Substitutions in a nanobody against a Xanthomonadaceae GFA family protein

The target is a GFA family protein from Xanthomonadaceae, or possibly one domain of it: MQANPTAATPLVATCHCGGTRIEVAVPPPELTACNCSFCSKRGGLWTYYPRDQVVVHATLHRASYSSDRMQHVHYHCARCGCSTHSDLLCSWTEDGPDFSQPRVCVNARLFDGLDLSALPVVELDGRNEW

The starting nanobody, numbered sequentially rather than by an antibody scheme: QVQLQESGGGLVQAGGSLRLSCAASGSPFSKLNFGWYRQAPGKQRELVAVIFEEYTRLADSVKGRFTISRDNAKNTVYLQMDSLRPEDTAVYYCNADKLSFRYSDYWGQGTQVTVSS

Nothing here was measured; all structures and outcomes are computed predictions.

The first mutant is Asn33→Gln in the binder's CDR1, where the asparagine hydrogen-bonds to target Gln53. The substitution increases predicted affinity and becomes the baseline. Gln33 keeps the bond and also lies against target Val26, while binder Val50 loses contact with both residues. The extra methylene probably lets the amide reach its partner while covering some nonpolar surface.

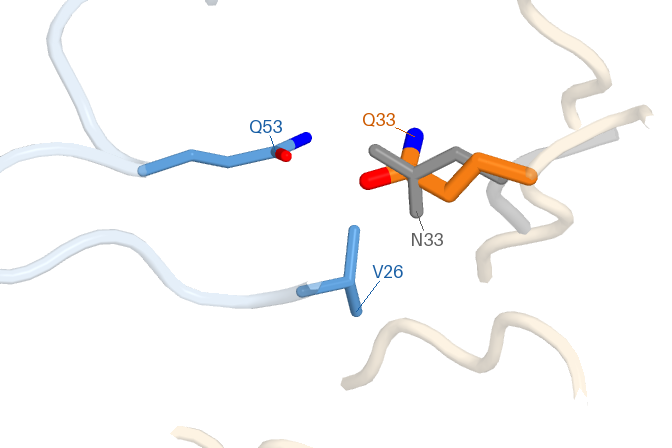
Asn33→Gln beside target Val26 and Gln53, with the old side chain gray, the new one orange and the target blue. Throughout, dashed lines are the polar contacts of just the one model drawn; some don't hold up in repeat predictions, and the text doesn't count them.

Arg57→Asn, in CDR2, replaces a residue that pairs with target Glu23 and rests on Ala25. Predicted complex formation is essentially unaffected, so the baseline stands. Asn57 stays on Ala25 and hydrogen-bonds to its backbone, perhaps compensating for the lost salt bridge, although binder Tyr55 leaves target Pro10 and Leu11.

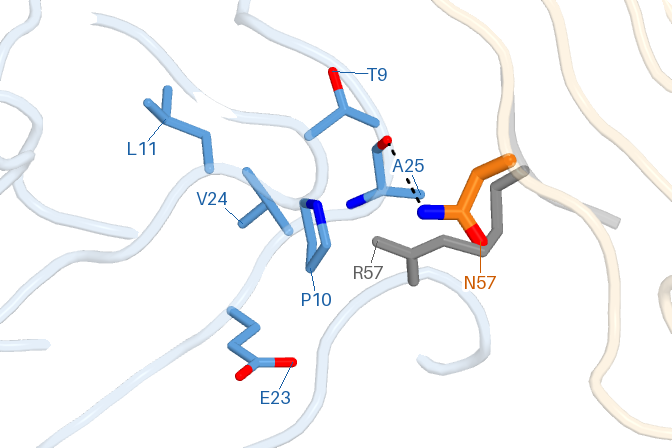
Arg57→Asn near target Glu23, Val24 and Ala25.

Leu99→Gly/Phe101→Val alters CDR3, where the leucine contacts target Pro29 and Tyr49 and the phenylalanine sits among target Tyr48, Trp92, Leu124 and Trp130. The modelled complex appears far less stable than the baseline. No reliable pose emerges, plausibly because both substitutions remove hydrophobic bulk.

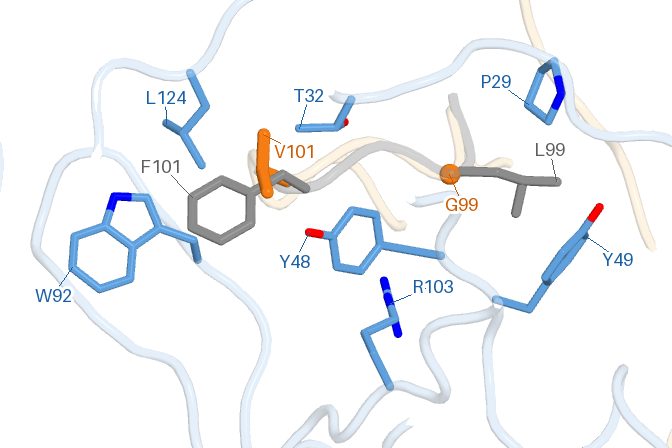
Leu99→Gly/Phe101→Val with target Pro29, Tyr48, Tyr49 and Trp92.

Phe52→Tyr/Leu99→Trp enlarges the CDR2 phenylalanine lying on target Val26 and Pro29, and the leucine that shares Pro29 with it. Predicted binding is greatly diminished. The binder cannot be placed with confidence; crowding around Pro29 is possible, but either substitution could be responsible.

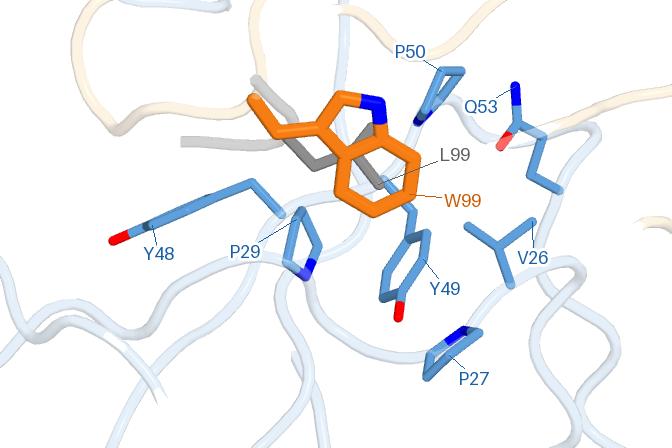
Leu99→Trp near target Pro29, Tyr48 and Tyr49.

In Tyr55→Phe/Asp97→Glu/Phe101→Ile, the original CDR2 tyrosine touches target Pro10, Leu11 and Pro27, the CDR3 aspartate pairs with target Arg103, and the phenylalanine occupies the pocket by target Trp92. The predicted consequence for complex formation is a large loss. With the pose uncertain, there are no new contacts to interpret.

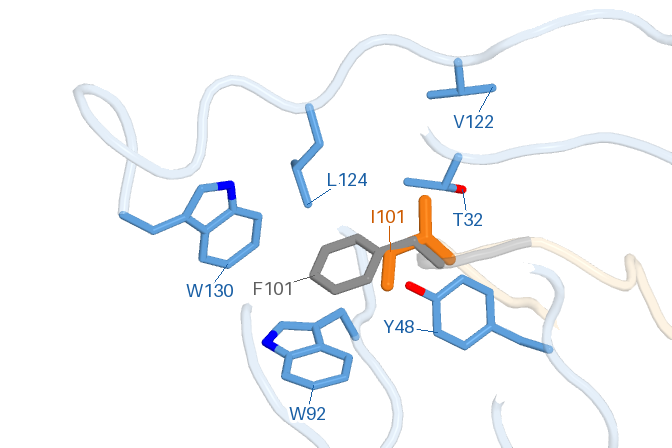
Phe101→Ile among target Tyr48, Trp92, Leu124 and Trp130.

Asp97→Glu/Phe101→Ile repeats the changes at the salt bridge and the pocket while retaining binder Tyr55. Predicted affinity falls sharply against the baseline. Glu97 still pairs with target Arg103 and adds Pro50, but Ile101 reaches only Tyr48. The underfilled pocket is the likelier cause, since a short, branched side chain cannot span it as a ring does.

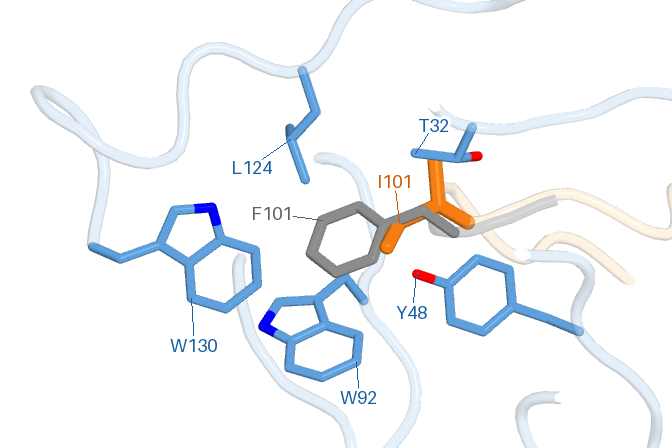
Phe101→Ile in the double mutant, with target Tyr48, Trp92, Leu124 and Trp130.

Gln33→Leu/Phe52→Tyr/Phe101→Thr changes the binder's partner for target Gln53, its ring on target Val26 and Pro29, and its pocket residue. Together they greatly decrease predicted affinity. No dependable pose results. A small polar threonine should suit the aromatic pocket poorly, though the other substitutions may contribute.

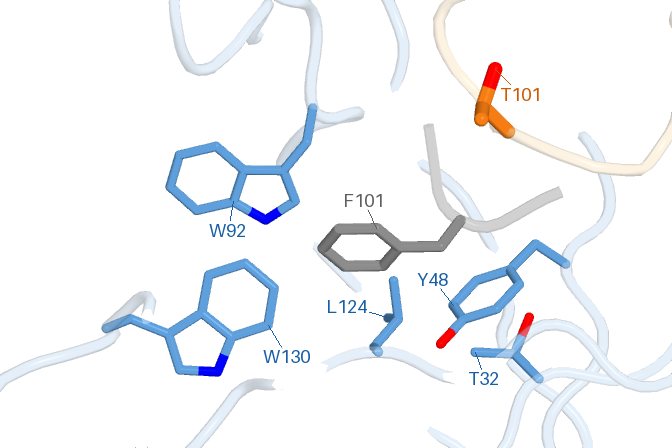
Phe101→Thr laid onto the baseline pose, with target Tyr48, Trp92, Leu124 and Trp130.

Ser104→Gly trims a CDR3 residue that has no persistent contact with the target. Complex formation seems unaffected in the prediction, and the baseline is kept. The glycine makes no lasting contact either, which may explain the indifference, though binder Ser100 now meets target Glu30.

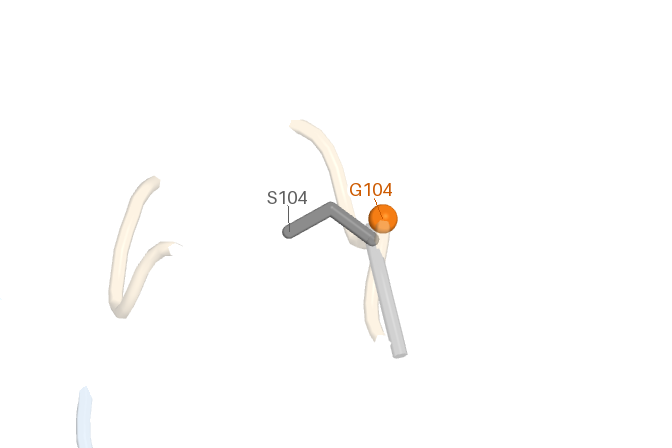
Ser104→Gly, with no target residue near enough to draw.

Gln33→His/Tyr55→Trp replaces the glutamine on target Val26 and Gln53 and the tyrosine on target Pro10, Leu11 and Pro27. The modelled complex appears much less stable. His33 preserves the glutamine's contacts, whereas Trp55 holds only Pro27. That suggests the indole fits poorly, although neither substitution is tested alone.

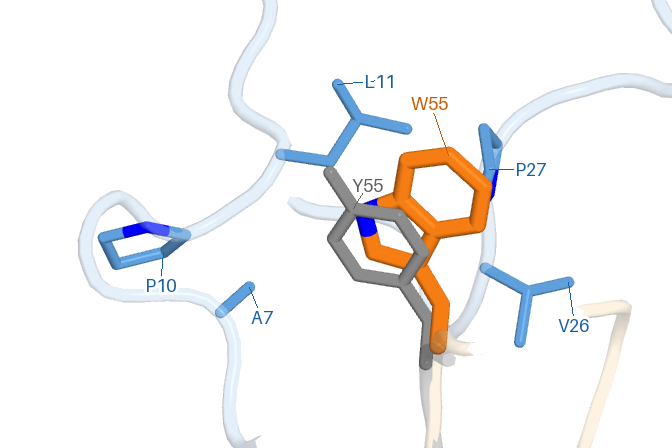
Tyr55→Trp near target Pro10, Leu11 and Pro27.

Ile51→Ser/Asp105→Asn changes a CDR2 residue that just grazes target Val26 and a CDR3 aspartate paired with target Arg103. Binding is estimated to improve, and this becomes the baseline. Ser51 remains marginal, and Asn105 only brushes target Gln101 and Arg103. Elsewhere, binder Gln1 bonds to target Glu94, Val50 regains target Gln53 and Ser100 meets target Glu30, while Arg57 loses target Glu23. Binder Asp97 already serves Arg103, so a second carboxylate may be unnecessary, but the credit cannot be divided.

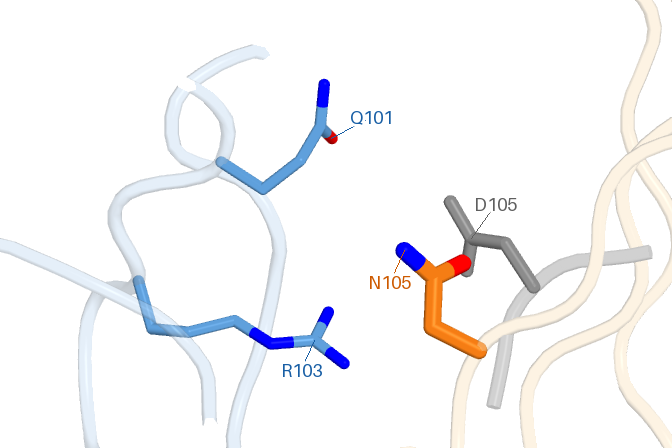
Asp105→Asn beside target Gln101 and Arg103.

Arg57→Glu/Phe101→Trp reverses the charge resting on target Ala25 and enlarges the ring in the pocket. The prediction shows a large loss in complex formation. Glu57 almost leaves Ala25, while Trp101 keeps the pocket contacts and adds target Thr32. An acid near target Glu23 may be repelled, or the bigger ring may displace its neighbors, as binder Leu99 loses target Tyr48.

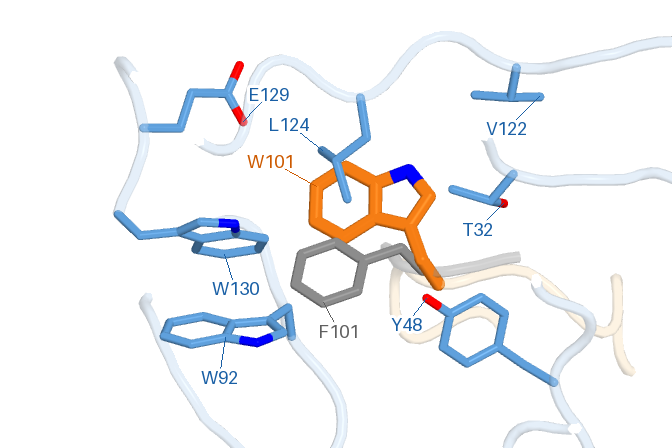
Phe101→Trp with target Thr32, Tyr48, Trp92, Leu124 and Trp130.

Leu99→Ile/Phe101→Leu/Asn105→Glu involves the pocket ring, the asparagine near target Arg103, and a leucine that now touches target Pro29, Tyr48 and Tyr49, with backbone bonds to Thr47 and Tyr48. Predicted affinity goes down steeply. The pose is unresolved, which hints that hydrophobicity without the original shapes is insufficient, though the added charge is also a suspect.

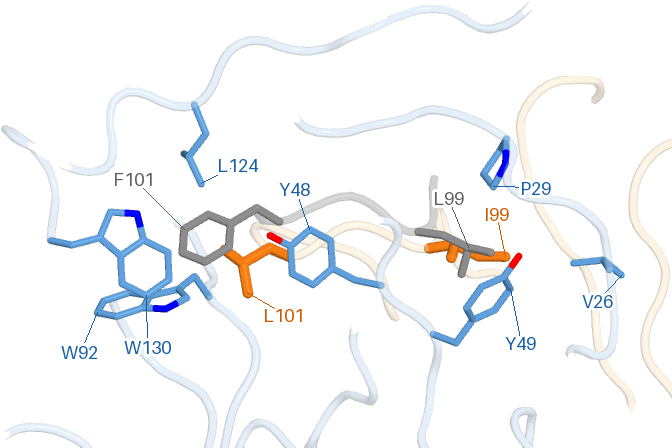
Leu99→Ile/Phe101→Leu with target Pro29, Tyr48, Tyr49 and Trp92.

Tyr55→Leu/Phe101→Lys/Tyr103→Leu removes the ring on target Pro10, Leu11, Val26 and Pro27, the pocket ring, and a CDR3 tyrosine that lies on target Thr93 and Glu94 and bonds backbone to backbone with Trp92. These greatly lower predicted affinity. No convincing complex forms; burying lysine in a hydrophobic pocket would probably be costly even without the other changes.

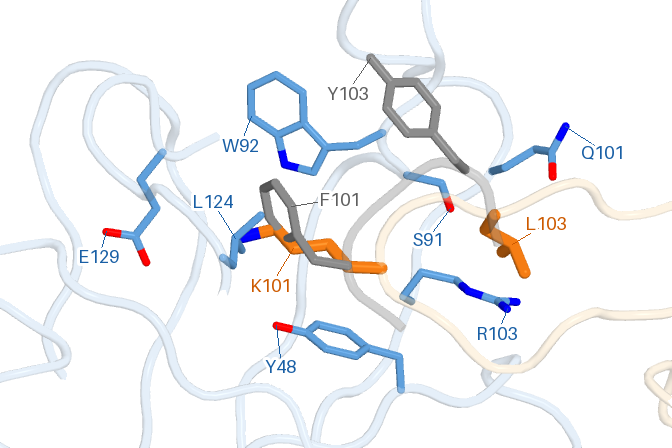
Phe101→Lys/Tyr103→Leu near target Tyr48, Ser91, Trp92 and Leu124.

Ser104→Gly returns on the current baseline, where the serine faintly touches target Arg103. Here it seems to disfavor the modelled complex, and it is not kept. The glycine is equally peripheral. Binder Tyr37 gains a bond to target Asp52, but Gln1, Phe52 and Tyr55 lose target Glu94, Pro27 and Leu11, respectively. Local contacts do not explain the result.

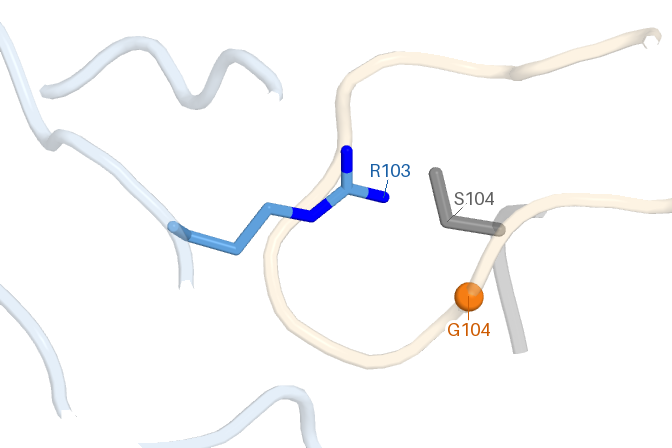
Ser104→Gly near target Arg103, with the baseline binder laid onto the mutant's pose.

Arg57→Val shortens the residue resting on target Ala25. The predicted complex appears less stable. Val57 keeps Ala25, but the binder shifts, gaining contacts at target Asp52 while its Val50 and Phe52 lose target Gln53 and Pro27. Since asparagine was tolerated earlier, this position may prefer a polar group to a purely hydrophobic one.

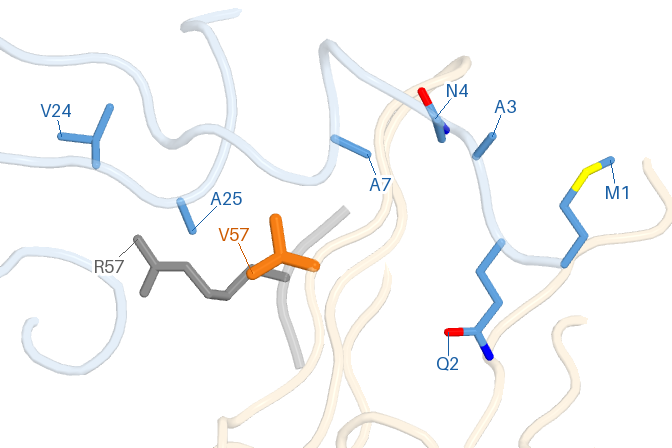
Arg57→Val near target Val24, Ala25 and the target's N-terminal residues.

Asn95→Gln/Ser104→Gly/Asn105→Ser changes CDR3 residues that scarcely engage the target: the first has no lasting contact, and the others skim target Arg103, with Asn105 also near Gln101. Binding is estimated to increase, making this the baseline. Gln95 hydrogen-bonds to target Gln53, Ser105 makes a backbone bond to target Gln101, and Gly104 remains peripheral. Binder Tyr37 engages target Asp52 and Arg57 recovers target Glu23, while a few contacts lapse, including Gln33 on target Val26. The glycine did not help alone, so the new hydrogen bonds are the more plausible source of the gain.

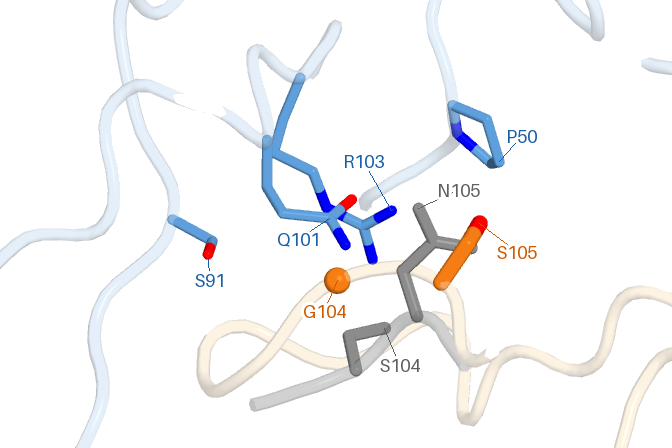
Ser104→Gly/Asn105→Ser near target Ser91, Gln101 and Arg103, with the previous binder laid onto the mutant's pose.

Phe52→Met replaces the ring on target Val26 and Pro29 with a flexible chain. The predicted effect on complex formation is a large loss. Met52 touches both residues and Pro27, yet the binder moves, its Tyr37, Val50 and Asp97 losing interactions with target Asp52, Gln53 and Pro50, respectively. The rigid ring probably helps set the orientation.

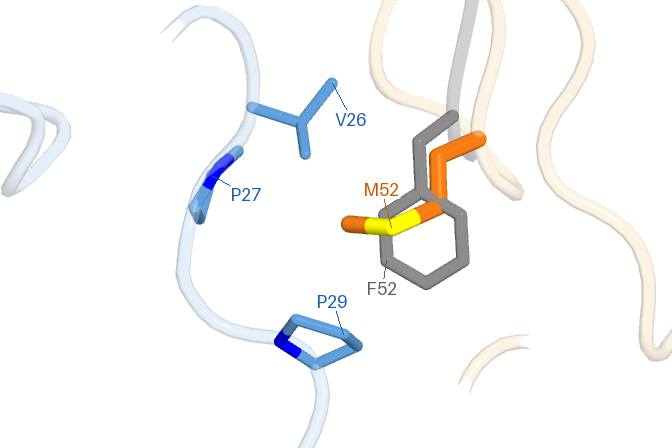
Phe52→Met against target Val26, Pro27 and Pro29.

Gln33→Leu/Ser105→Asp changes the residues that hydrogen-bond to target Gln53 and Gln101. Predicted affinity drops sharply. Leu33 lies against target Val26 and Gln53 but cannot form the side-chain bond. Asp105 keeps the backbone bond, touches target Pro50 and pairs with target Arg103, while binder Tyr37 loses its bond to target Asp52. The missing amide or the restored charge could each be responsible.

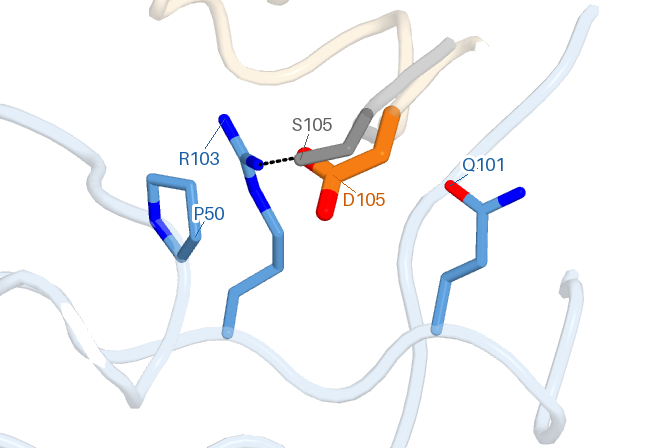
Ser105→Asp beside target Pro50, Gln101 and Arg103.

The best design overall carries Asn33→Gln/Ile51→Ser/Asn95→Gln/Ser104→Gly/Asp105→Ser and is predicted to bind far better than the start, with a confidently modelled interface: QVQLQESGGGLVQAGGSLRLSCAASGSPFSKLQFGWYRQAPGKQRELVAVSFEEYTRLADSVKGRFTISRDNAKNTVYLQMDSLRPEDTAVYYCQADKLSFRYGSYWGQGTQVTVSS

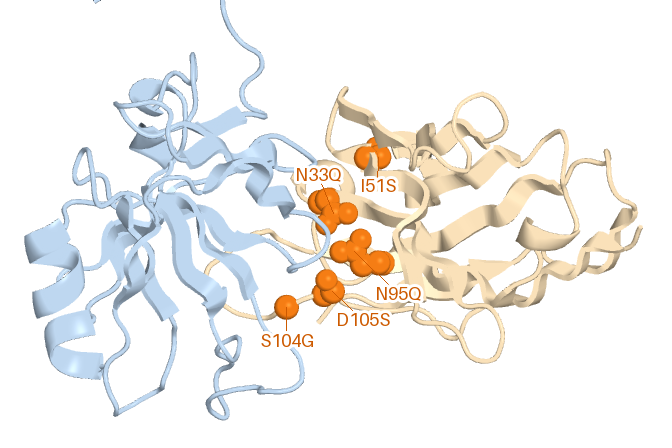
The final complex, with the target pale blue, the binder pale orange and side chains that differ from the start as orange spheres.

For this target, the predictions favor keeping the binder's hydrophobic core as it is: Phe101 among target Tyr48, Trp92, Leu124 and Trp130, Leu99 on target Pro29 and Tyr49, Phe52 on target Val26 and Pro29, and Tyr55 on target Pro27. Every mutant altering one of these fares much worse, although only Phe52 is tested by a single substitution. Binder Tyr103 adjoins this core, its backbone bonded to target Trp92.

The predicted gains come around the edges. They favor binder glutamines at 33 and 95 reaching target Gln53, and a small neutral residue at 105 beside target Gln101. In the best model, binder Asp97 pairs with target Arg103, Arg57 with target Glu23 and Arg102 with target Glu129, while framework Tyr37 bonds to target Asp52 and Gln53. Ser51 and Gly104 are carried along without evidence of individual benefit. The predictions argue against resizing the core side chains or putting valine at 57 and, less firmly, against leucine at 33 or an acid at 57 or 105. An extra salt bridge or a broader contact does not by itself predict tighter binding.